Q: What surface of the target does this nanobody cover?

A: It covers a helix, a nearby strand and the loop joining them, on an AsnC/Lrp ligand binding domain-containing transcription regulator from Rhizobiaceae. Every structure and binding outcome here is a computer prediction, not a measurement.

Q: The target sequence is: MKPIFVQLQCAPGKTYEVADEIYRKEIVSEMYSTSGDYDLLLKVYVEEGQDIGKFINDNIATVPGISRSLTTLTFNAF

The starting nanobody is: QVQLQESGGGLVQPGGSLRLSCAASGFTFSNATMYWVRQAPGEGREWVSVISDDGGITYYADSVKGRFTIARDNVKNTLYLLMDSLKSDDTAVYYCAARDFPYPTYNFETHWGQGTQVTVSS

Predicted structure:
Amino acid sequence: MKPIFVQLQCAPGKTYEVADEIYRKEIVSEMYSTSGDYDLLLKVYVEEGQDIGKFINDNIATVPGISRSLTTLTFNAF
Amino acid sequence: QVQLQESGGGLVQPGGSLRLSCAASGFTFSNATMYWVRQAPGEGREWVSVISDDGGITYYADSVKGRFTIARDNVKNTLYLLMDSLKSDDTAVYYCAARDFPYPTYNFETHWGQGTQVTVSS
């Protein structure tokens, strides 16, 4: 399993609703509110060979209140 | 470029029905998560309904659950909202929205249509 990181920019006033919906899906290992251009940072473990695009589309892109996302893949743990 | 054009709005009596349509172009519709979002005068946007790219996952706001149905036709690149048992509280501008998902970046942005007015009054 490898982690990916997903940052979400939420529509005004929607951050708690977005976070709650994602939390209820039980798909993230960690989730934080953040400063800057994005509002939430998600740490998600994916299996080797897992279709990351399908995972994000089914579980993240279907959540109401998200304006945009940024996904960061990882290669090595140190 | 992404284009979304809503239609089917209008004036309807309480208890009435409408079908909204959203014609989409400029992206791969079958890869996009689609939304209906409404905004009443002087209020914020409310996410009314969501449908996944293949239609296998749907979401409805509690305020419309059991009355509204979201559907998509990936052959015609068209999103629908079937609205039954309309109430005065449903009066709003209804927007079609798309989350375009360009591979391989795994990122998305939300794109908006111009909206169609739905007015429910006696």

Numbering is sequential along each chain, with no antibody scheme. In CDR3, binder Phe108 lies against target Ile56, Ile60, Ala61, Ile66, Arg68 and Ser69, pairing backbones with Ser69. What does Phe108 to Val do?

A: Predicted affinity decreases, and no reliable pose emerges. Valine is probably too short for this largely hydrophobic patch.

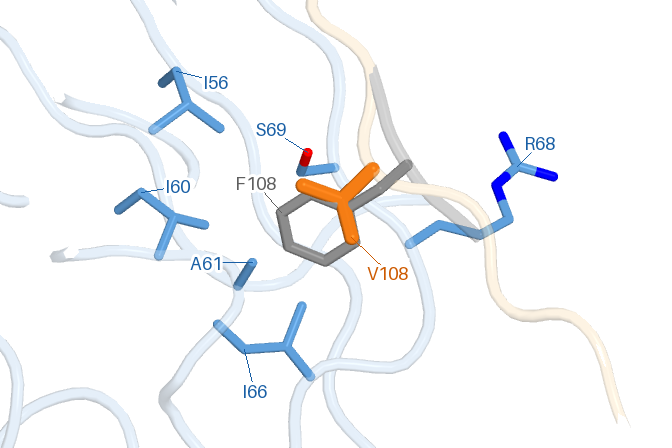
Phe108 to Val near target Ile56, Ile60 and Ile66, with the old side chain gray, the new one orange and target residues blue. Each close-up shows one of several predicted models, with close polar atoms joined by dashes; only those that persist from model to model count as bonds in the text.

Q: Binder Tyr35 hydrogen-bonds to target Ala61's backbone, and binder Ile57 touches target Asp58. What about Tyr35 to Asn, Ile57 to Leu and Phe108 to Tyr?

A: Predicted binding is weaker. The nanobody's placement is uncertain, so contacts cannot show which change is responsible.

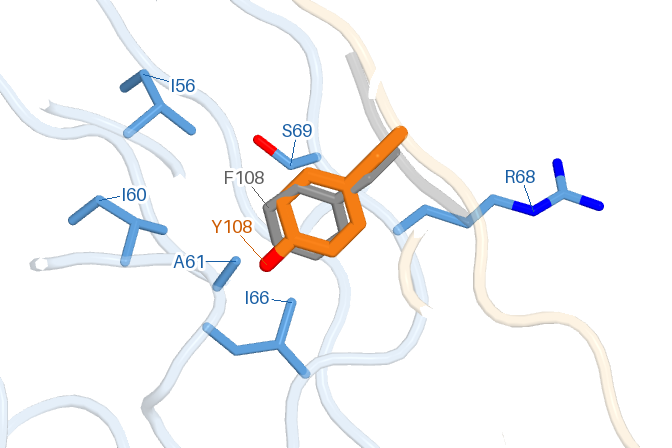
Phe108 to Tyr near target Ile56, Ala61 and Ile66.

Q: And Phe108 to Tyr alone, on that same patch?

A: Predicted binding is essentially unchanged, and the starting design stays. Tyrosine keeps target Ile56 and the Ser69 backbone pairing, while binder Arg99 trades its loop hydrogen bonds for bonding to target Ser69. The previous loss therefore probably involves the changes at 35 or 57.

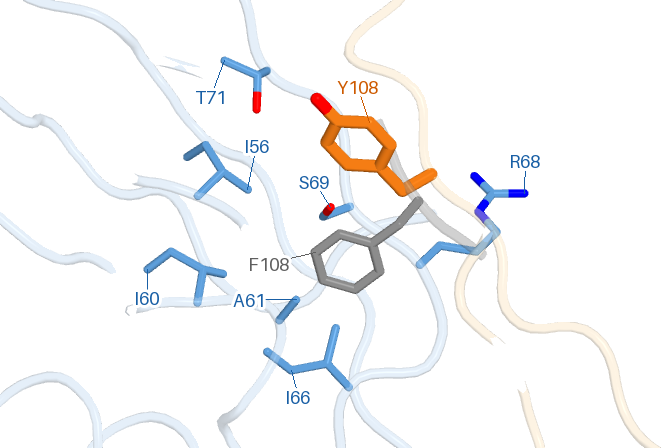
Phe108 to Tyr near target Ile56, Ser69 and Thr71.

Q: In CDR1, binder Thr33 rests on target Ala61 and Thr62. How does Thr33 to Val fare?

A: Predicted affinity increases, making this the best design so far. Valine keeps those contacts and adds target Asn57, which also gains a hydrogen bond from binder Asn31's backbone. A methyl in place of the hydroxyl seems to fit better here.

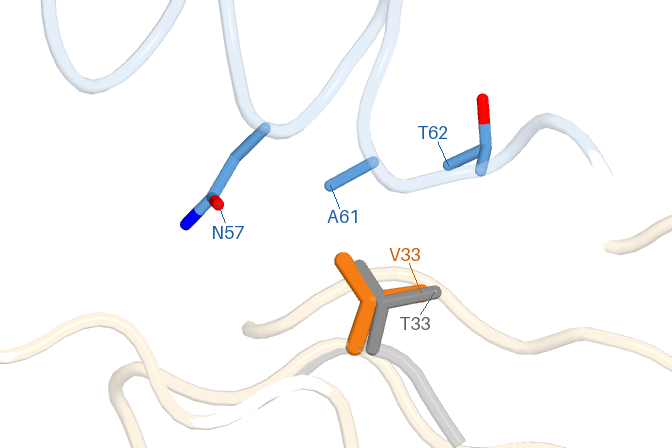
Thr33 to Val beside target Asn57, Ala61 and Thr62.

Q: Binder Thr58, in CDR2, has no lasting contact with the target. What follows from adding Thr58 to Ile?

A: Predicted binding is improved, and the change is kept. Isoleucine makes no consistent contact either, so the interface does not explain the gain.

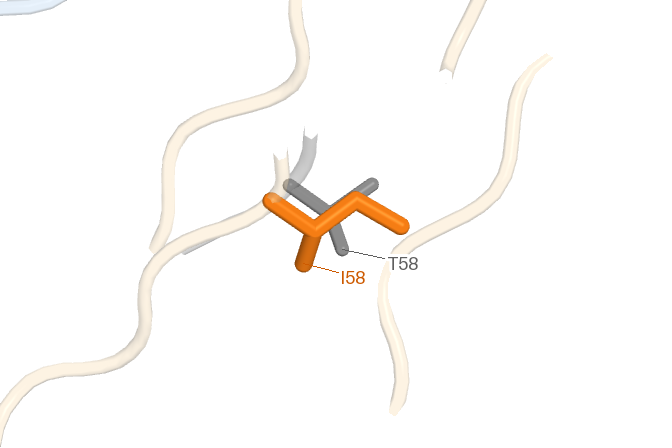
Thr58 to Ile, with no target residue near enough to draw.

Q: Binder Ser52 grazes target Asp58 and Thr62, and binder Asp54 forms a salt bridge with target Lys54. What about Ser52 to His and Asp54 to Tyr, with Phe108 to Thr on the hydrophobic patch?

A: Predicted binding is much weaker, with no dependable pose. Losing both the salt bridge and the ring at 108 is a plausible cause, but their effects cannot be separated.

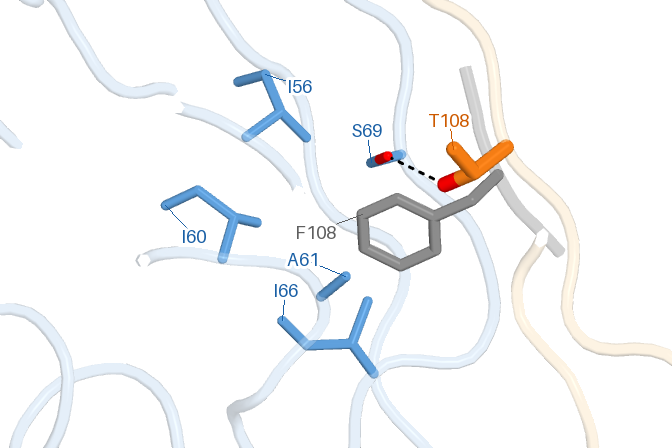
Phe108 to Thr near target Ile56, Ile60 and Ile66.

Q: Binder Val33 touches target Asn57, Ala61 and Thr62. What happens on reverting Val33 to Thr, now that binder Ile58 is present?

A: Predicted affinity decreases sharply. Threonine still touches target Ala61 and Thr62, but hydrogen-bonds to Asn57 instead of packing against it. Nonpolar contact appears preferable, though so small a difference hardly explains the size of the drop.

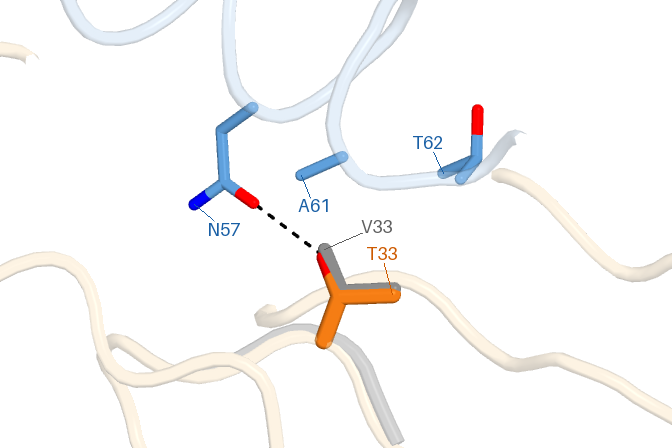
Val33 to Thr beside target Asn57, Ala61 and Thr62.

Q: Binder Asn107 leans on target Leu70 and hydrogen-bonds to target Thr71's backbone. What does Asn107 to Gly do?

A: It is predicted to be damaging. Glycine only brushes target Ser69 and Leu70, and binder Phe108 loses a backbone hydrogen bond to Ser69. The missing side chain and added flexibility may loosen CDR3 along the strand.

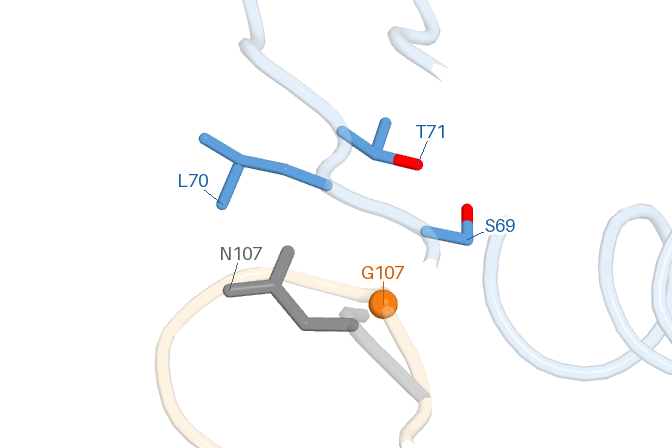
Asn107 to Gly beside target Ser69, Leu70 and Thr71.

Q: Binder Arg99 hydrogen-bonds to the backbone of target Ala61, Val63 and Ile66, while binder Pro104 has no stable contact. What about Arg99 to Asn with Pro104 to Asp?

A: Predicted binding is stronger, and both changes carry forward. Asn99 keeps only the bond to target Ala61, Asp104 finds no steady partner, and binder Trp47, in the framework, gains contact with target Ala11, Lys14 and Gly65. A shorter residue at 99 may let the framework settle closer, but neither change is isolated.

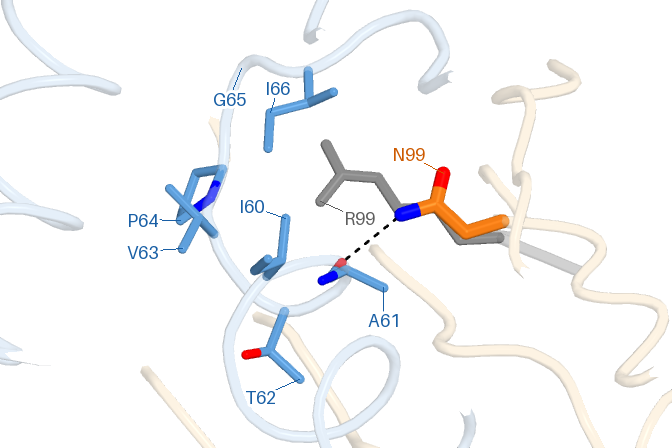
Arg99 to Asn beside target Ala61, Val63 and Ile66.

Q: Binder Tyr106 contacts target Ile52, Gly53, Thr71 and Leu73. Suppose Tyr106 to Ala comes with Ile57 to Glu, by target Asp58, and Asn99 to Gln, by target Ala61?

A: That candidate is far inferior by the score. Ala106 retains only target Thr71, Glu57 puts a negative charge beside target Asp58, and Gln99 reaches target Ile66's backbone. Binder Trp47 loses its recent gains. Lost packing and charge repulsion could both contribute.

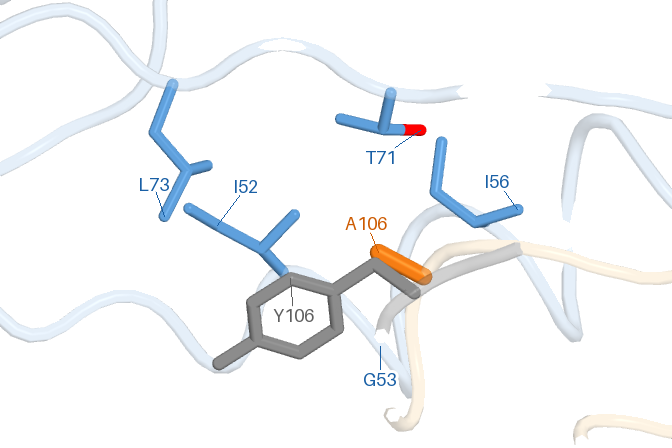
Tyr106 to Ala near target Ile52, Thr71 and Leu73.

Q: Binder Asp54 pairs with target Lys54, and binder Thr105 skims target Thr71. How do Asp54 to Thr and Thr105 to Arg fare?

A: Predicted binding is reduced. Thr54 has no regular contact, and Arg105 only grazes target Asp51 and Gly53, probably too little to replace the salt bridge.

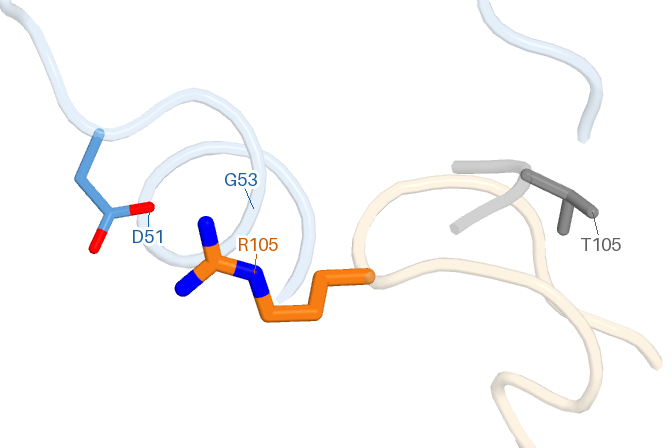
Thr105 to Arg near target Asp51 and Gly53, with the old binder overlaid on the new pose.

Q: Binder Val50 touches target Thr62. Binder Asp53 bonds with target Lys54 and Asn57, but sits near the like-charged Asp58. What about Val50 to Thr, Asp53 to Asn and, between helix and strand, Tyr106 to Leu?

A: Together they are predicted to be tolerated, with no clear gain, so none is kept. Thr50 still touches target Thr62, Leu106 retains target Thr71 and Leu73, and Asn53 makes only faint contact. Relief from repulsion may offset the lost salt bridge.

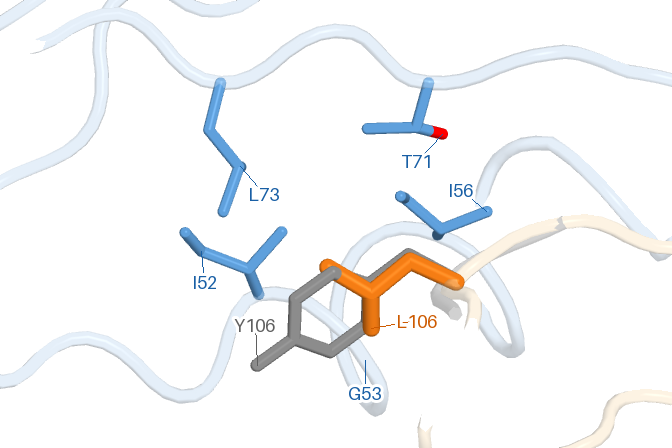
Tyr106 to Leu near target Ile52, Thr71 and Leu73.

Q: Binder Tyr103 now touches target Gly53 and hydrogen-bonds to target Asn57. What of Tyr103 to Leu, with Asn107 to Tyr and Phe108 to Leu along the target strand?

A: Predicted affinity decreases. Tyr107 engages target Arg68 and Leu70, but Leu103 scarcely reaches target Gly53, and Leu108 loses target Ile56, Ile60 and Ile66. The smaller side chains probably cover the helix less well.

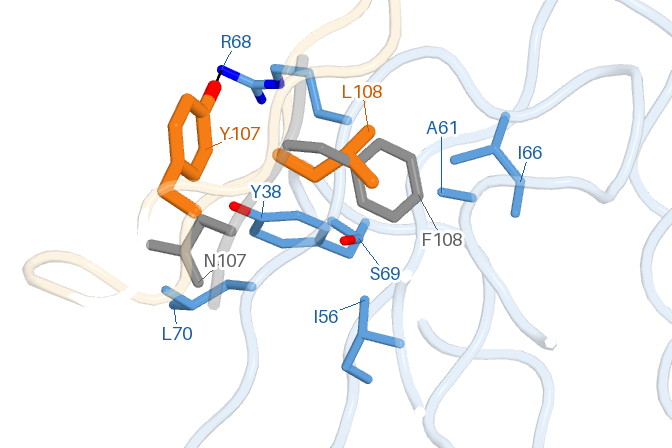
Phe108 to Leu and Asn107 to Tyr near target Ala61, Arg68, Ser69 and Leu70.

Q: At those same helix contacts, what about Tyr103 to Val with Phe108 to Met?

A: Predicted binding is greatly reduced. Val103 has no sustained contact, and Met108 keeps target Ala61, Ile66 and Ser69 but misses Ile56 and Ile60. Removing both rings again seems costly, though their shares are unknown.

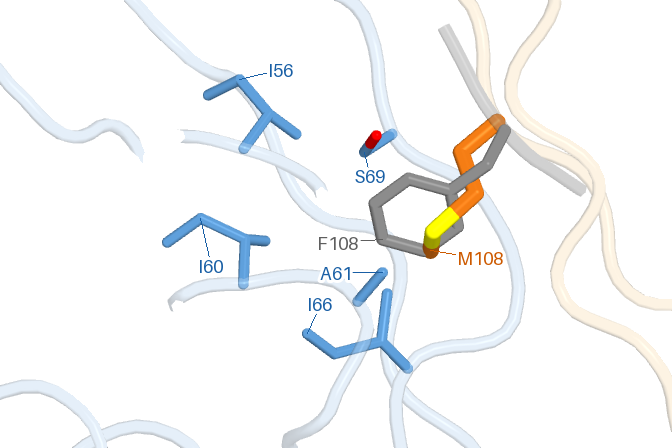
Phe108 to Met near target Ile56, Ile60 and Ile66.

Q: Binder Phe101 lies on target Gly53, Ile56 and Asn57. How does Phe101 to Leu fare with Val33 to Thr and Ile57 to Lys, which also face the helix?

A: This candidate is inferior by the score. Leu101 and Lys57 keep their predecessors' partners, while Thr33 loses target Asn57. That fits the earlier preference for valine, although the other changes may matter too.

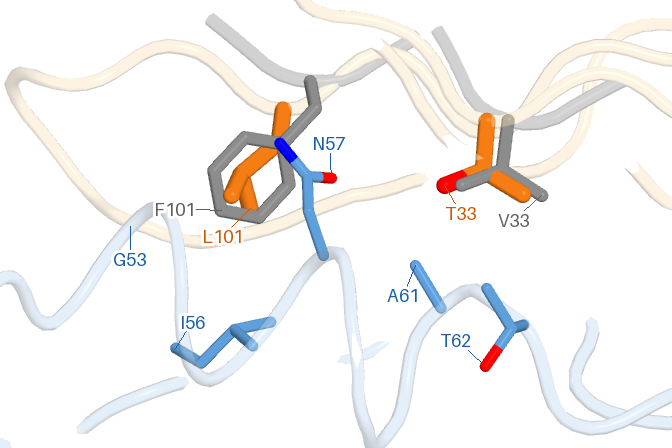
Phe101 to Leu and Val33 to Thr near target Gly53, Asn57 and Ala61.

Q: With binder Val33 against target Asn57 and binder Asp54 paired with target Lys54, what do Val33 to Leu and Asp54 to Trp do?

A: They are predicted to be very damaging. Leu33 loses target Asn57, Trp54 trades the salt bridge for a hydrogen bond to target Asp58, and binder Asn31 and Tyr35 lose hydrogen bonds. Extra bulk may displace CDR1.

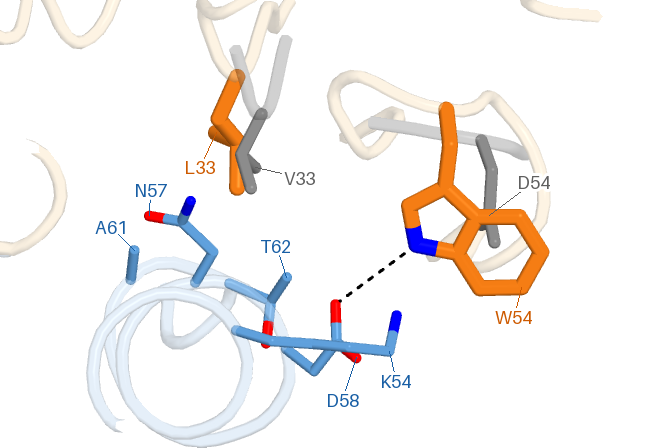
Val33 to Leu and Asp54 to Trp near target Lys54, Asn57 and Asp58.

Q: And Val33 to Phe alone, against target Asn57, Ala61 and Thr62?

A: Predicted affinity decreases steeply, and no trustworthy pose remains. The ring is probably too large for this space.

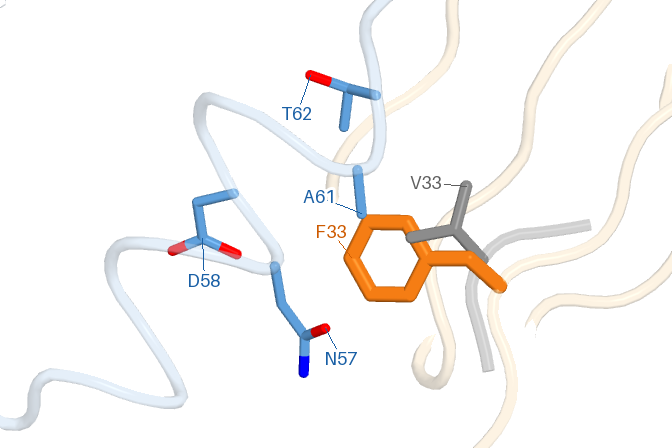
Val33 to Phe beside target Asn57, Ala61 and Thr62.

Q: Binder Pro102 has no persistent contact, binder Glu109 rests on target Arg68, and binder Thr110 bonds to the backbone of target Ile66 and Ser67. What about Pro102 to Asp, Glu109 to Asp and Thr110 to Ser?

A: Predicted binding is much stronger, and all three are kept. Asp109 forms a salt bridge with target Arg68, Ser110 retains target Ser67, and Asp102 has no steady partner. Binder Tyr103 gains packing against target Asn57, while binder Phe108 loses target Ile56. The shorter acid at 109 may position its charge better, but the credit belongs to the group.

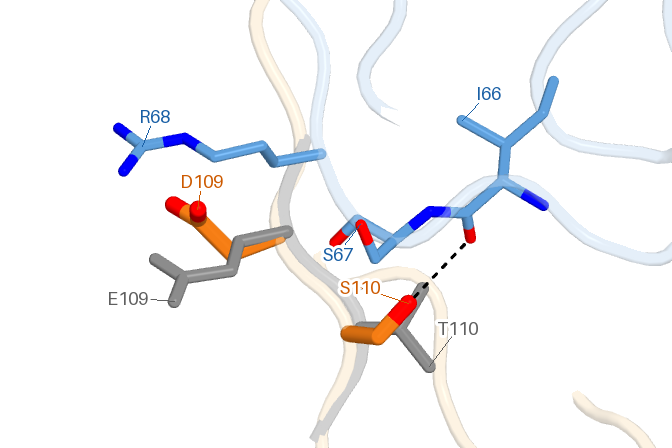
Thr110 to Ser and Glu109 to Asp beside target Ile66, Ser67 and Arg68.

Q: Which design is best overall?

A: That last candidate, which is far superior to the start by the score. It carries Thr33 to Val, Thr58 to Ile, Arg99 to Asn, Pro102 to Asp, Pro104 to Asp, Glu109 to Asp and Thr110 to Ser.

Its sequence is: QVQLQESGGGLVQPGGSLRLSCAASGFTFSNAVMYWVRQAPGEGREWVSVISDDGGIIYYADSVKGRFTIARDNVKNTLYLLMDSLKSDDTAVYYCAANDFDYDTYNFDSHWGQGTQVTVSS

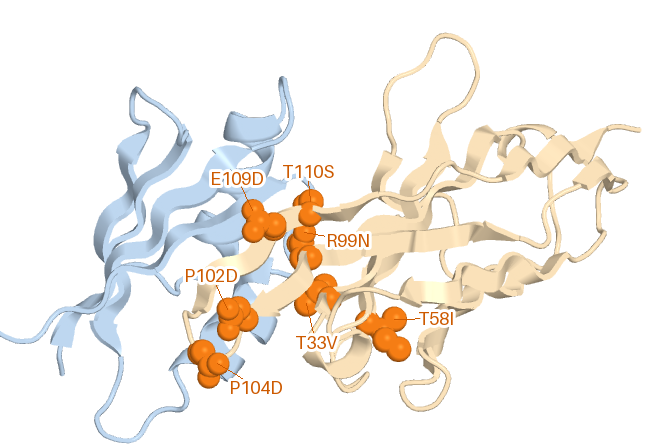
The final complex, with the target pale blue, the binder pale orange and side chains that differ from the start as orange spheres.

Q: What does this target want from a binder?

A: The predictions favor a CDR3 that hydrogen-bonds along the target strand through binder positions 106, 107, 108 and 110. They favor an aromatic ring at 108, Asn over Gly at 107 and, as part of a group of changes, Asp109 facing target Arg68. Binder Phe101, Tyr103 and Tyr106 cover the helix, although Leu at 106 is tolerated in one combination.

Elsewhere on the binder, they favor small, nonpolar Val33, hydrogen bonds from Tyr35 and Asn99 to the backbone around target Ala61, and an acid at 54 facing target Lys54. Binder Ile58 helps for no visible reason. They argue against Thr or bulk at 33 and nonaromatic residues at 108. Less certainly, since the evidence comes from combined changes, they disfavor shrinking 103, cutting 106 to Ala, removing Asp54 or putting an acid at 57 beside target Asp58.